Designing a nanobody against small ribosomal subunit protein bS20

Target, bS20: MANHKSALKAHKQSVVRAARNSSVKSRVKTFSNKVVAAINNGSFESSVQSLRVAESEIMKSVTKGVLKLNTAARKVSKLAKKVKSLEARAA

Starting nanobody, numbered sequentially along the chain: EVQLVESGGGLVQPGGSLRLSCAASGFTLSDYAMSWVRQAPGKGLEWVATIFGFTGNTDYVDSVKGRFTISRDNAKKSLYLQMNSLRAEDTAVYYCARANDDDEDGLYRGQGTLVTVSS

Co-folded model of the target and the binder:
Amino acid sequence: MANHKSALKAHKQSVVRAARNSSVKSRVKTFSNKVVAAINNGSFESSVQSLRVAESEIMKSVTKGVLKLNTAARKVSKLAKKVKSLEARAA
Amino acid sequence: EVQLVESGGGLVQPGGSLRLSCAASGFTLSDYAMSWVRQAPGKGLEWVATIFGFTGNTDYVDSVKGRFTISRDNAKKSLYLQMNSLRAEDTAVYYCARANDDDEDGLYRGQGTLVTVSS
Repeated sequence: MANHKSALKAHKQSVVRAARNSSVKSRVKTFSNKVVAAINNGSFESSVQSLRVAESEIMKSVTKGVLKLNTAARKVSKLAKKVKSLEARAA
Repeated sequence: EVQLVESGGGLVQPGGSLRLSCAASGFTLSDYAMSWVRQAPGKGLEWVATIFGFTGNTDYVDSVKGRFTISRDNAKKSLYLQMNSLRAEDTAVYYCARANDDDEDGLYRGQGTLVTVSS
């Protein structure tokens, strides 16, 4: 009786946690793609603004334990380099 | 070559303040997100704060918001962490860190600087 109820409770908690983690990963991907899209449109100012938003969303994933810090830092660094290269071309 | 050297740690009483410094060389500081991470005795690394290189945005773990301030001086190639209202749970070795572009799982970090908050 108790083990059956504990197994059901553990399963429900696992489903809720997996849905939350998937939602966080989806937001990270969404905002990262917005930076890439802004770069592809060639707008430096829009790319910088999209980058600011992506930075915040990516770090939220770290505080929620979904991404590790090294993974998040690398994602941000790669995006920032792409945005900066657009500035160099515009200059 | 990327090099990071932390300094400014020490022994301080609860409620006290310390300012940590990180000397960075081998890269343009404003091109990268720079972080402070810490490792308390017997625990894993905990992210503390990040300053984003190009945009200058900052972000902090909730437990230090309002008490710690990350900053940088790009001309001096230095990263700082101003720590106020220190608590015993802030006791840790503090590291400054940057992502390693050539290693998907790697971070550059220095040897660390020890902060001890004790009565």

All structures here are models, and the changes in binding are estimates that no experiment has tested.

The first step, Ser30→Asn in the binder's CDR1, leaves predicted binding about the same. Serine only grazes target Lys84, and asparagine finds no steady partner, so little is lost or gained. The starting design remains the incumbent, the best design so far.

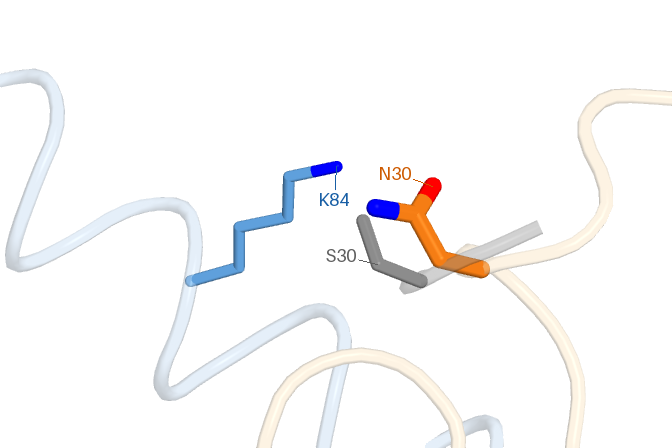
Ser30→Asn near target Lys84, with the old side chain in gray, the new one in orange and the target in blue. In every panel, a dashed line is a polar contact in that particular model; only those that persist from model to model count as bonds in the text.

Asp101→Glu in CDR3 also makes little predicted difference and is not kept. The longer acid preserves a backbone hydrogen bond to target Arg74 and a salt bridge with Lys81. Its added hydrogen bond to target Ser77 brings no evident benefit.

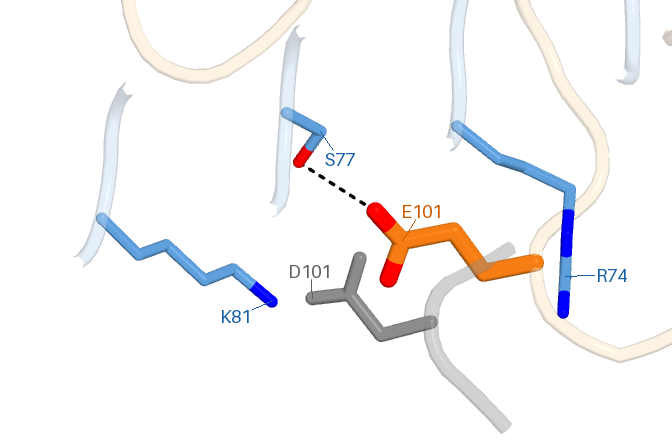
Asp101→Glu with target Arg74, Ser77 and Lys81.

With Glu104→Trp in CDR3, the design is about as likely to bind, by the model. Glutamate rests against target Arg74, whereas tryptophan, despite its large ring, only skims Asn70 and Arg74. Glu104 stays.

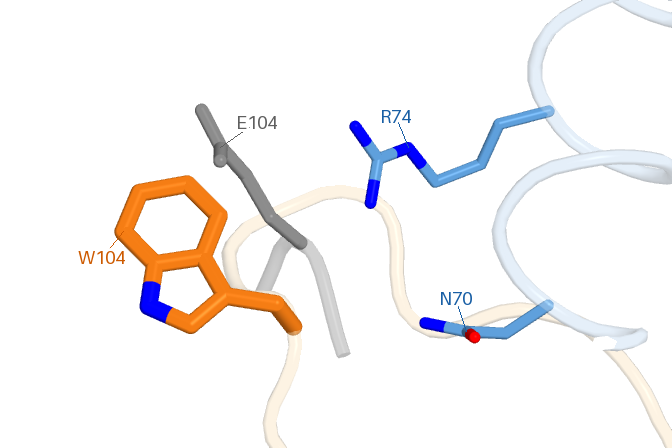
Glu104→Trp with target Asn70 and Arg74, the old binder overlaid on the new pose.

Phe54→Ser in CDR2 gives a far poorer predicted binder and is dropped. The phenyl ring sits against target Phe44, Val83, Lys84 and Glu87, and with serine the model cannot place the nanobody reliably. A small polar side chain probably cannot cover this partly hydrophobic patch.

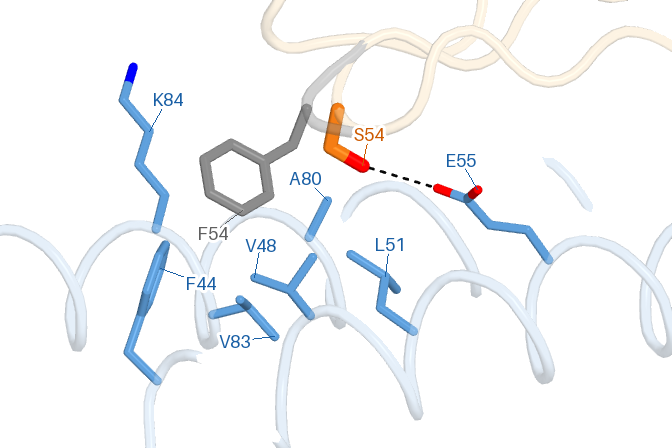
Phe54→Ser among target Phe44, Val48, Leu51, Glu55, Ala80, Val83 and Lys84.

Thr28→Asp in CDR1 gives a better predicted binder. Threonine has no consistent contact with the target, while aspartate forms a salt bridge with target Lys84. Pairing an acid with that positive charge plausibly explains the gain, and this design becomes the incumbent.

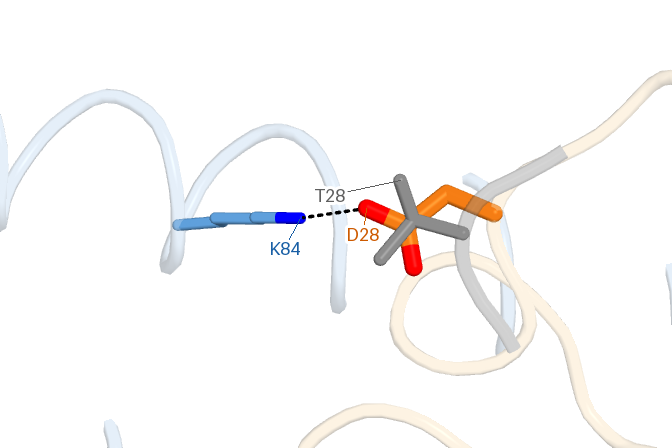
Thr28→Asp beside target Lys84.

Together, Thr55→Ser in CDR2 and Asn100→Glu in CDR3 make binding less likely, by the model. Serine keeps the hydrogen bonds to target Arg52 and Glu55 but, lacking threonine's methyl group, loses the close fit against Leu51, Arg52 and Glu55. Position 100 trades a backbone hydrogen bond to target Asn70 for a faint contact with Arg74. Binder Asp103 also loses its backbone bond to Asn70, while Asp105 gains one and Ala99 moves against that residue. The lost methyl may matter, but neither substitution is isolated, and both are dropped.

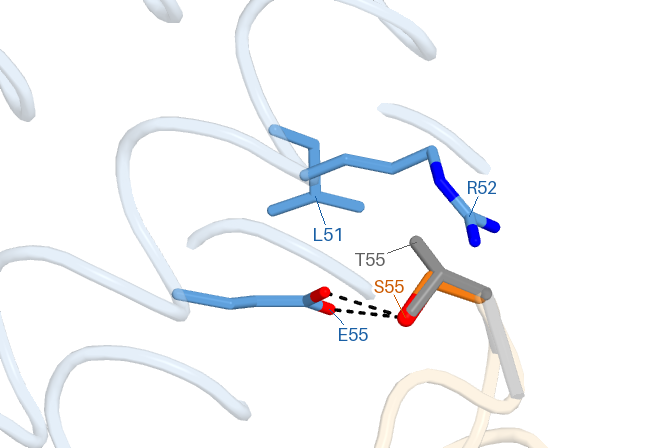
Thr55→Ser with target Leu51, Arg52 and Glu55.

Ser35→Ile in CDR1 comes out level with the incumbent in predicted binding. Isoleucine lies against target Leu69, which serine hardly reaches. The hydrophobic pairing looks suitable but yields no clear gain, so Ser35 stays.

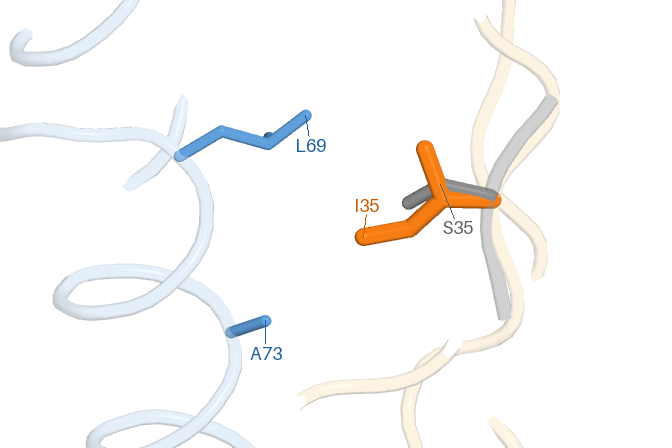
Ser35→Ile with target Leu69 and Ala73.

The next step, Phe52→Lys in CDR2, makes the design far less likely to bind, by the model. Phenylalanine nestles against target Glu55, Met59 and Val76, and the lysine variant has no dependable modeled placement. Burying a charge beside methionine and valine probably costs more than the nearby glutamate can repay. Phe52 is retained.

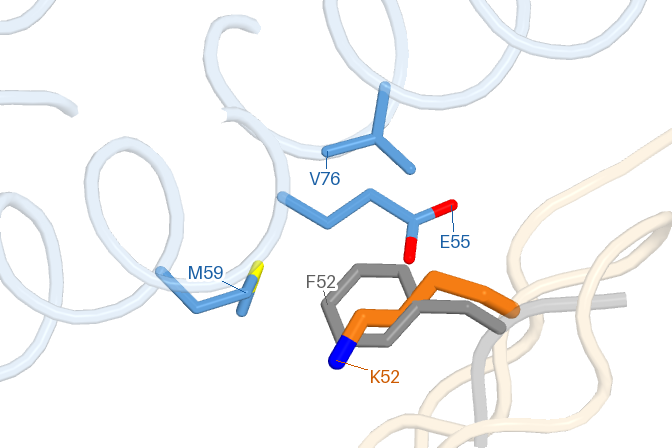
Phe52→Lys with target Glu55, Met59 and Val76.

Leu107→Ile in CDR3 leaves the prediction essentially unchanged and is set aside. Both isomers lean on target Asn70, suggesting that this contact is indifferent to where the side chain branches.

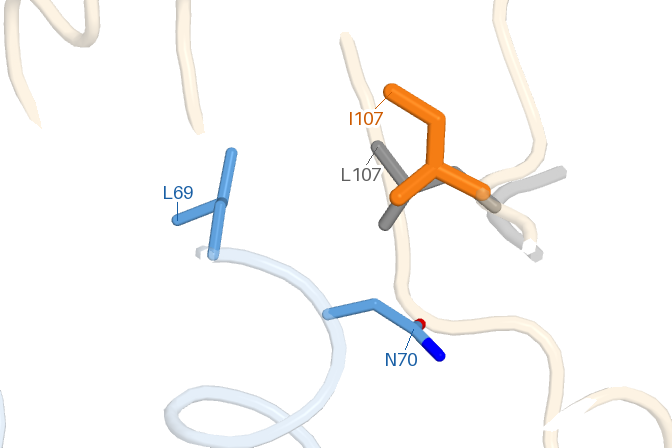
Leu107→Ile with target Leu69 and Asn70.

Glu104→Pro in CDR3 yields a comparable predicted binder, and the incumbent stands. In the incumbent, Glu104 makes a backbone hydrogen bond to target Asn70. Proline preserves it, which may be why the acid is dispensable.

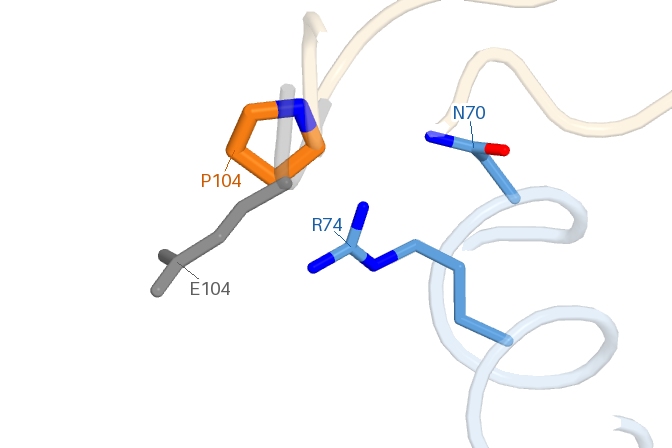
Glu104→Pro with target Asn70 and Arg74.

Asp59→Gly in CDR2, paired with Asp101→Thr in CDR3, has little net effect on predicted binding. Glycine gives up the contact with target Met59, which binder Thr50 now meets. Thr101 loses the backbone hydrogen bond to target Arg74 and the salt bridge with Lys81, merely brushing both residues. Those bonds appear inessential, at least in this combination. Neither substitution is kept.

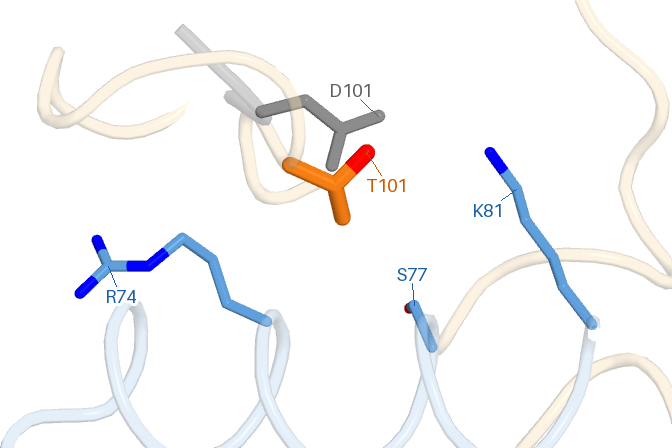
Asp101→Thr with target Arg74, Ser77 and Lys81.

Ala33→Met in CDR1 makes the design more likely to bind, by the model. Alanine offers a backbone hydrogen bond to target Ser77, whereas methionine reaches the nonpolar side chains of Met59, Leu69 and Ala73. Elsewhere, binder Asn100 gains a backbone hydrogen bond to target Arg74, and binder Asp105 a salt bridge with Lys68. The Asp28 salt bridge and Ser30 hydrogen bond to target Lys84 disappear, as does the hydrogen bond from binder Tyr32 to Lys81. Filling the hydrophobic patch seems to help outweigh these losses, and Met33 joins Asp28 in the new incumbent.

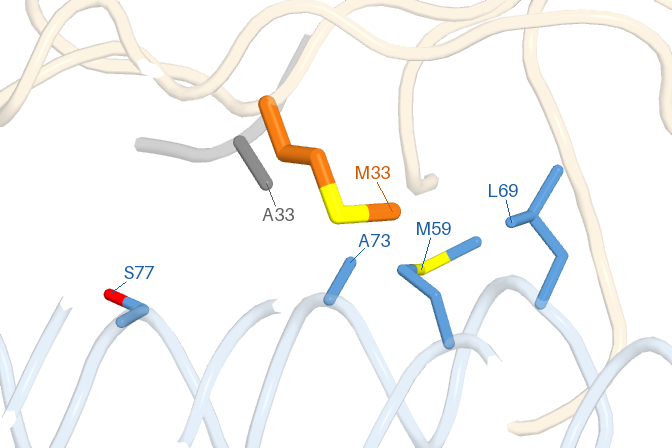
Ala33→Met with target Met59, Leu69, Ala73 and Ser77.

Met33→Asp in CDR1 with Asp105→Glu in CDR3 produces a far poorer predicted binder. Asp33 loses methionine's snug fit and only grazes target Ala73, Val76 and Ser77. Glu105 loses the salt bridge with target Lys68 and just reaches Asn70. A short, charged residue likely suits the nonpolar patch badly, though either substitution could contribute. Both are discarded.

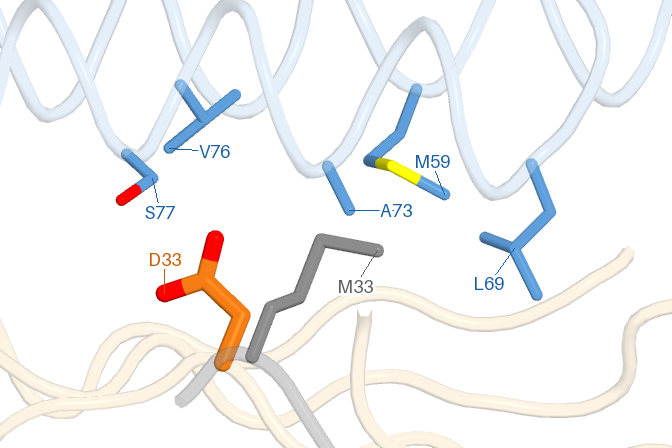
Met33→Asp with target Met59, Leu69, Ala73, Val76 and Ser77.

With Phe52→Tyr in CDR2, the design is a poorer predicted binder and is not kept. Tyrosine retains the ring contacts with target Glu55, Met59 and Val76 and adds a hydrogen bond to the Glu55 backbone. However, binder Met33 shifts from target Leu69 to Val76, and binder Thr55 loses its backbone hydrogen bond to Arg52. Making room for the hydroxyl may disturb the neighboring fit.

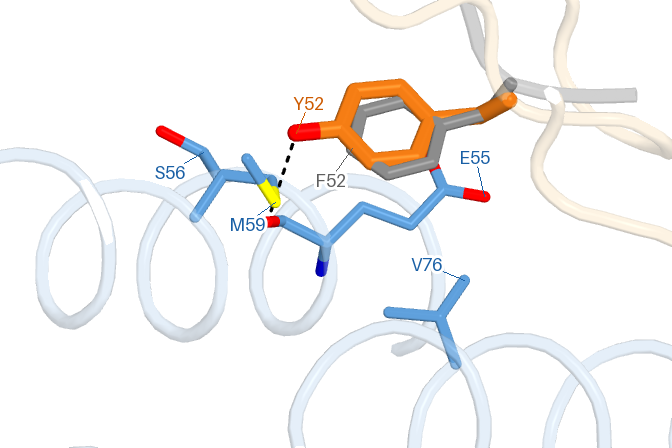
Phe52→Tyr with target Glu55, Ser56, Met59 and Val76.

Asn57→Ser in CDR2 with Glu104→Gln in CDR3 produces a better predicted binder, which becomes the incumbent. Asn57 lies against target Arg52 and hydrogen bonds to its backbone and to Glu55, while serine touches both residues only lightly. Gln104 exchanges a backbone hydrogen bond to target Asn70 for glancing contacts with Asn70 and Arg74. Also lost are the backbone bonds from binder Thr55 to Arg52 and binder Asn100 to Arg74, and the salt bridge from binder Asp105 to Lys68. These contacts do not explain the gain, and neither substitution can be credited alone.

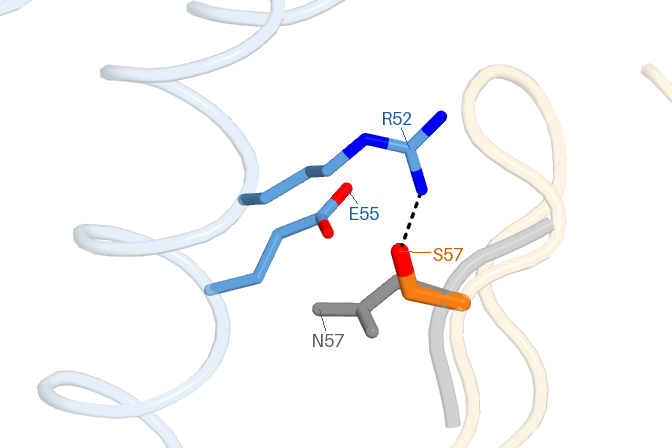
Asn57→Ser with target Arg52 and Glu55.

Met33→Tyr in CDR1 makes binding far less likely, by the model. Methionine fits against target Met59, Leu69 and Ala73, but with tyrosine no convincing arrangement of the complex emerges. The rigid ring is probably too bulky for a space that accepts a flexible chain. Met33 stays.

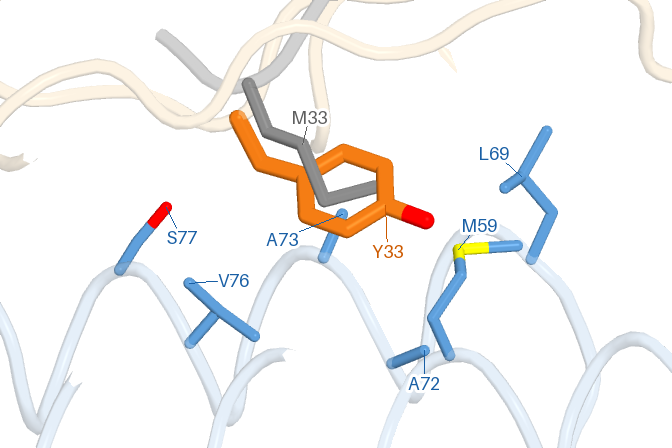
Met33→Tyr among target Met59, Leu69, Ala72, Ala73, Val76 and Ser77.

Asp59→His in CDR2 and Gly106→Asn in CDR3 together leave predicted binding about where it is. Histidine extends the contact with target Met59 to Ser56, and position 106 keeps its backbone hydrogen bond to target Asn70. Binder Thr50 now meets Met59, and binder Thr55 and Asn100 gain backbone bonds to Arg52 and Asn70, respectively. Meanwhile, binder Met33 parts from Met59 and binder Trp47 from Thr63. The gains and losses may cancel, and the pair is not kept.

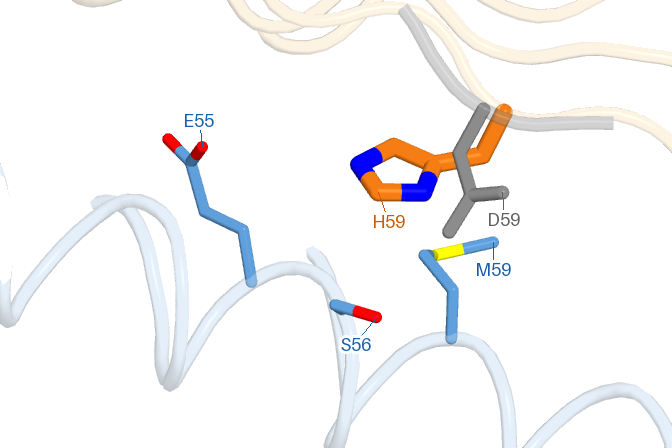
Asp59→His with target Glu55, Ser56 and Met59.

The best design overall carries Thr28→Asp, Ala33→Met, Asn57→Ser and Glu104→Gln. It is a far better predicted binder than the starting nanobody, although confidence in its modeled interface is only moderate.

Final nanobody: EVQLVESGGGLVQPGGSLRLSCAASGFDLSDYMMSWVRQAPGKGLEWVATIFGFTGSTDYVDSVKGRFTISRDNAKKSLYLQMNSLRAEDTAVYYCARANDDDQDGLYRGQGTLVTVSS

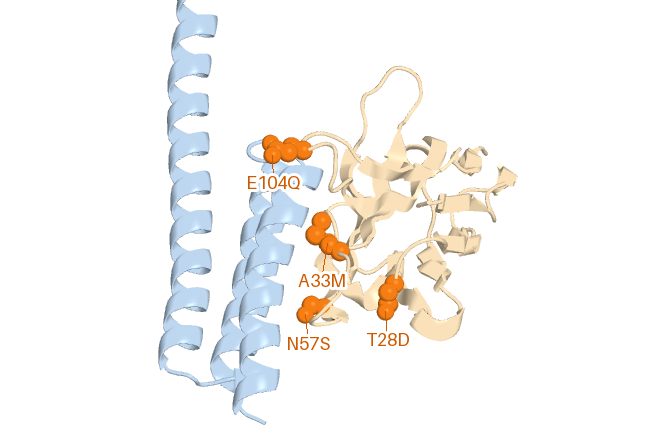
The final complex, with the target in pale blue, the binder in pale orange and side chains that differ from the start as orange spheres.

For this target, the predictions favor well-fitted nonpolar side chains against the helices. Binder Phe54 covers target Phe44, Leu51, Val83 and Lys84, and binder Phe52 meets Glu55, Met59 and Val76, where a plain phenyl ring fares best of those tried. Position 33 favors a flexible hydrophobic chain that reaches target Met59, Leu69 and Ala73. Framework Trp47, never varied, covers target Met59, Val62, Thr63 and Leu69, while binder Thr55 combines contact with Leu51 and Arg52 with a hydrogen bond to Glu55.

Around this core, the predictions favor a CDR1 acid near target Lys84, although in the final design the salt bridge comes from Asp31 rather than Asp28. The binder's Gly106 backbone and Leu107 side chain engage target Asn70, and Ser57 and Gln104 are favored as a pair. Binder positions 30, 35, 101, 104 and 107 tolerate the single substitutions tried without benefit. The changes to avoid, by the model, are a small polar residue at 54, lysine or tyrosine at 52 and a bulky ring at 33. Aspartate at 33 and serine at 55 are also suspect, though each is seen only alongside another substitution. An extra hydrogen bond is not by itself a sign of better predicted binding.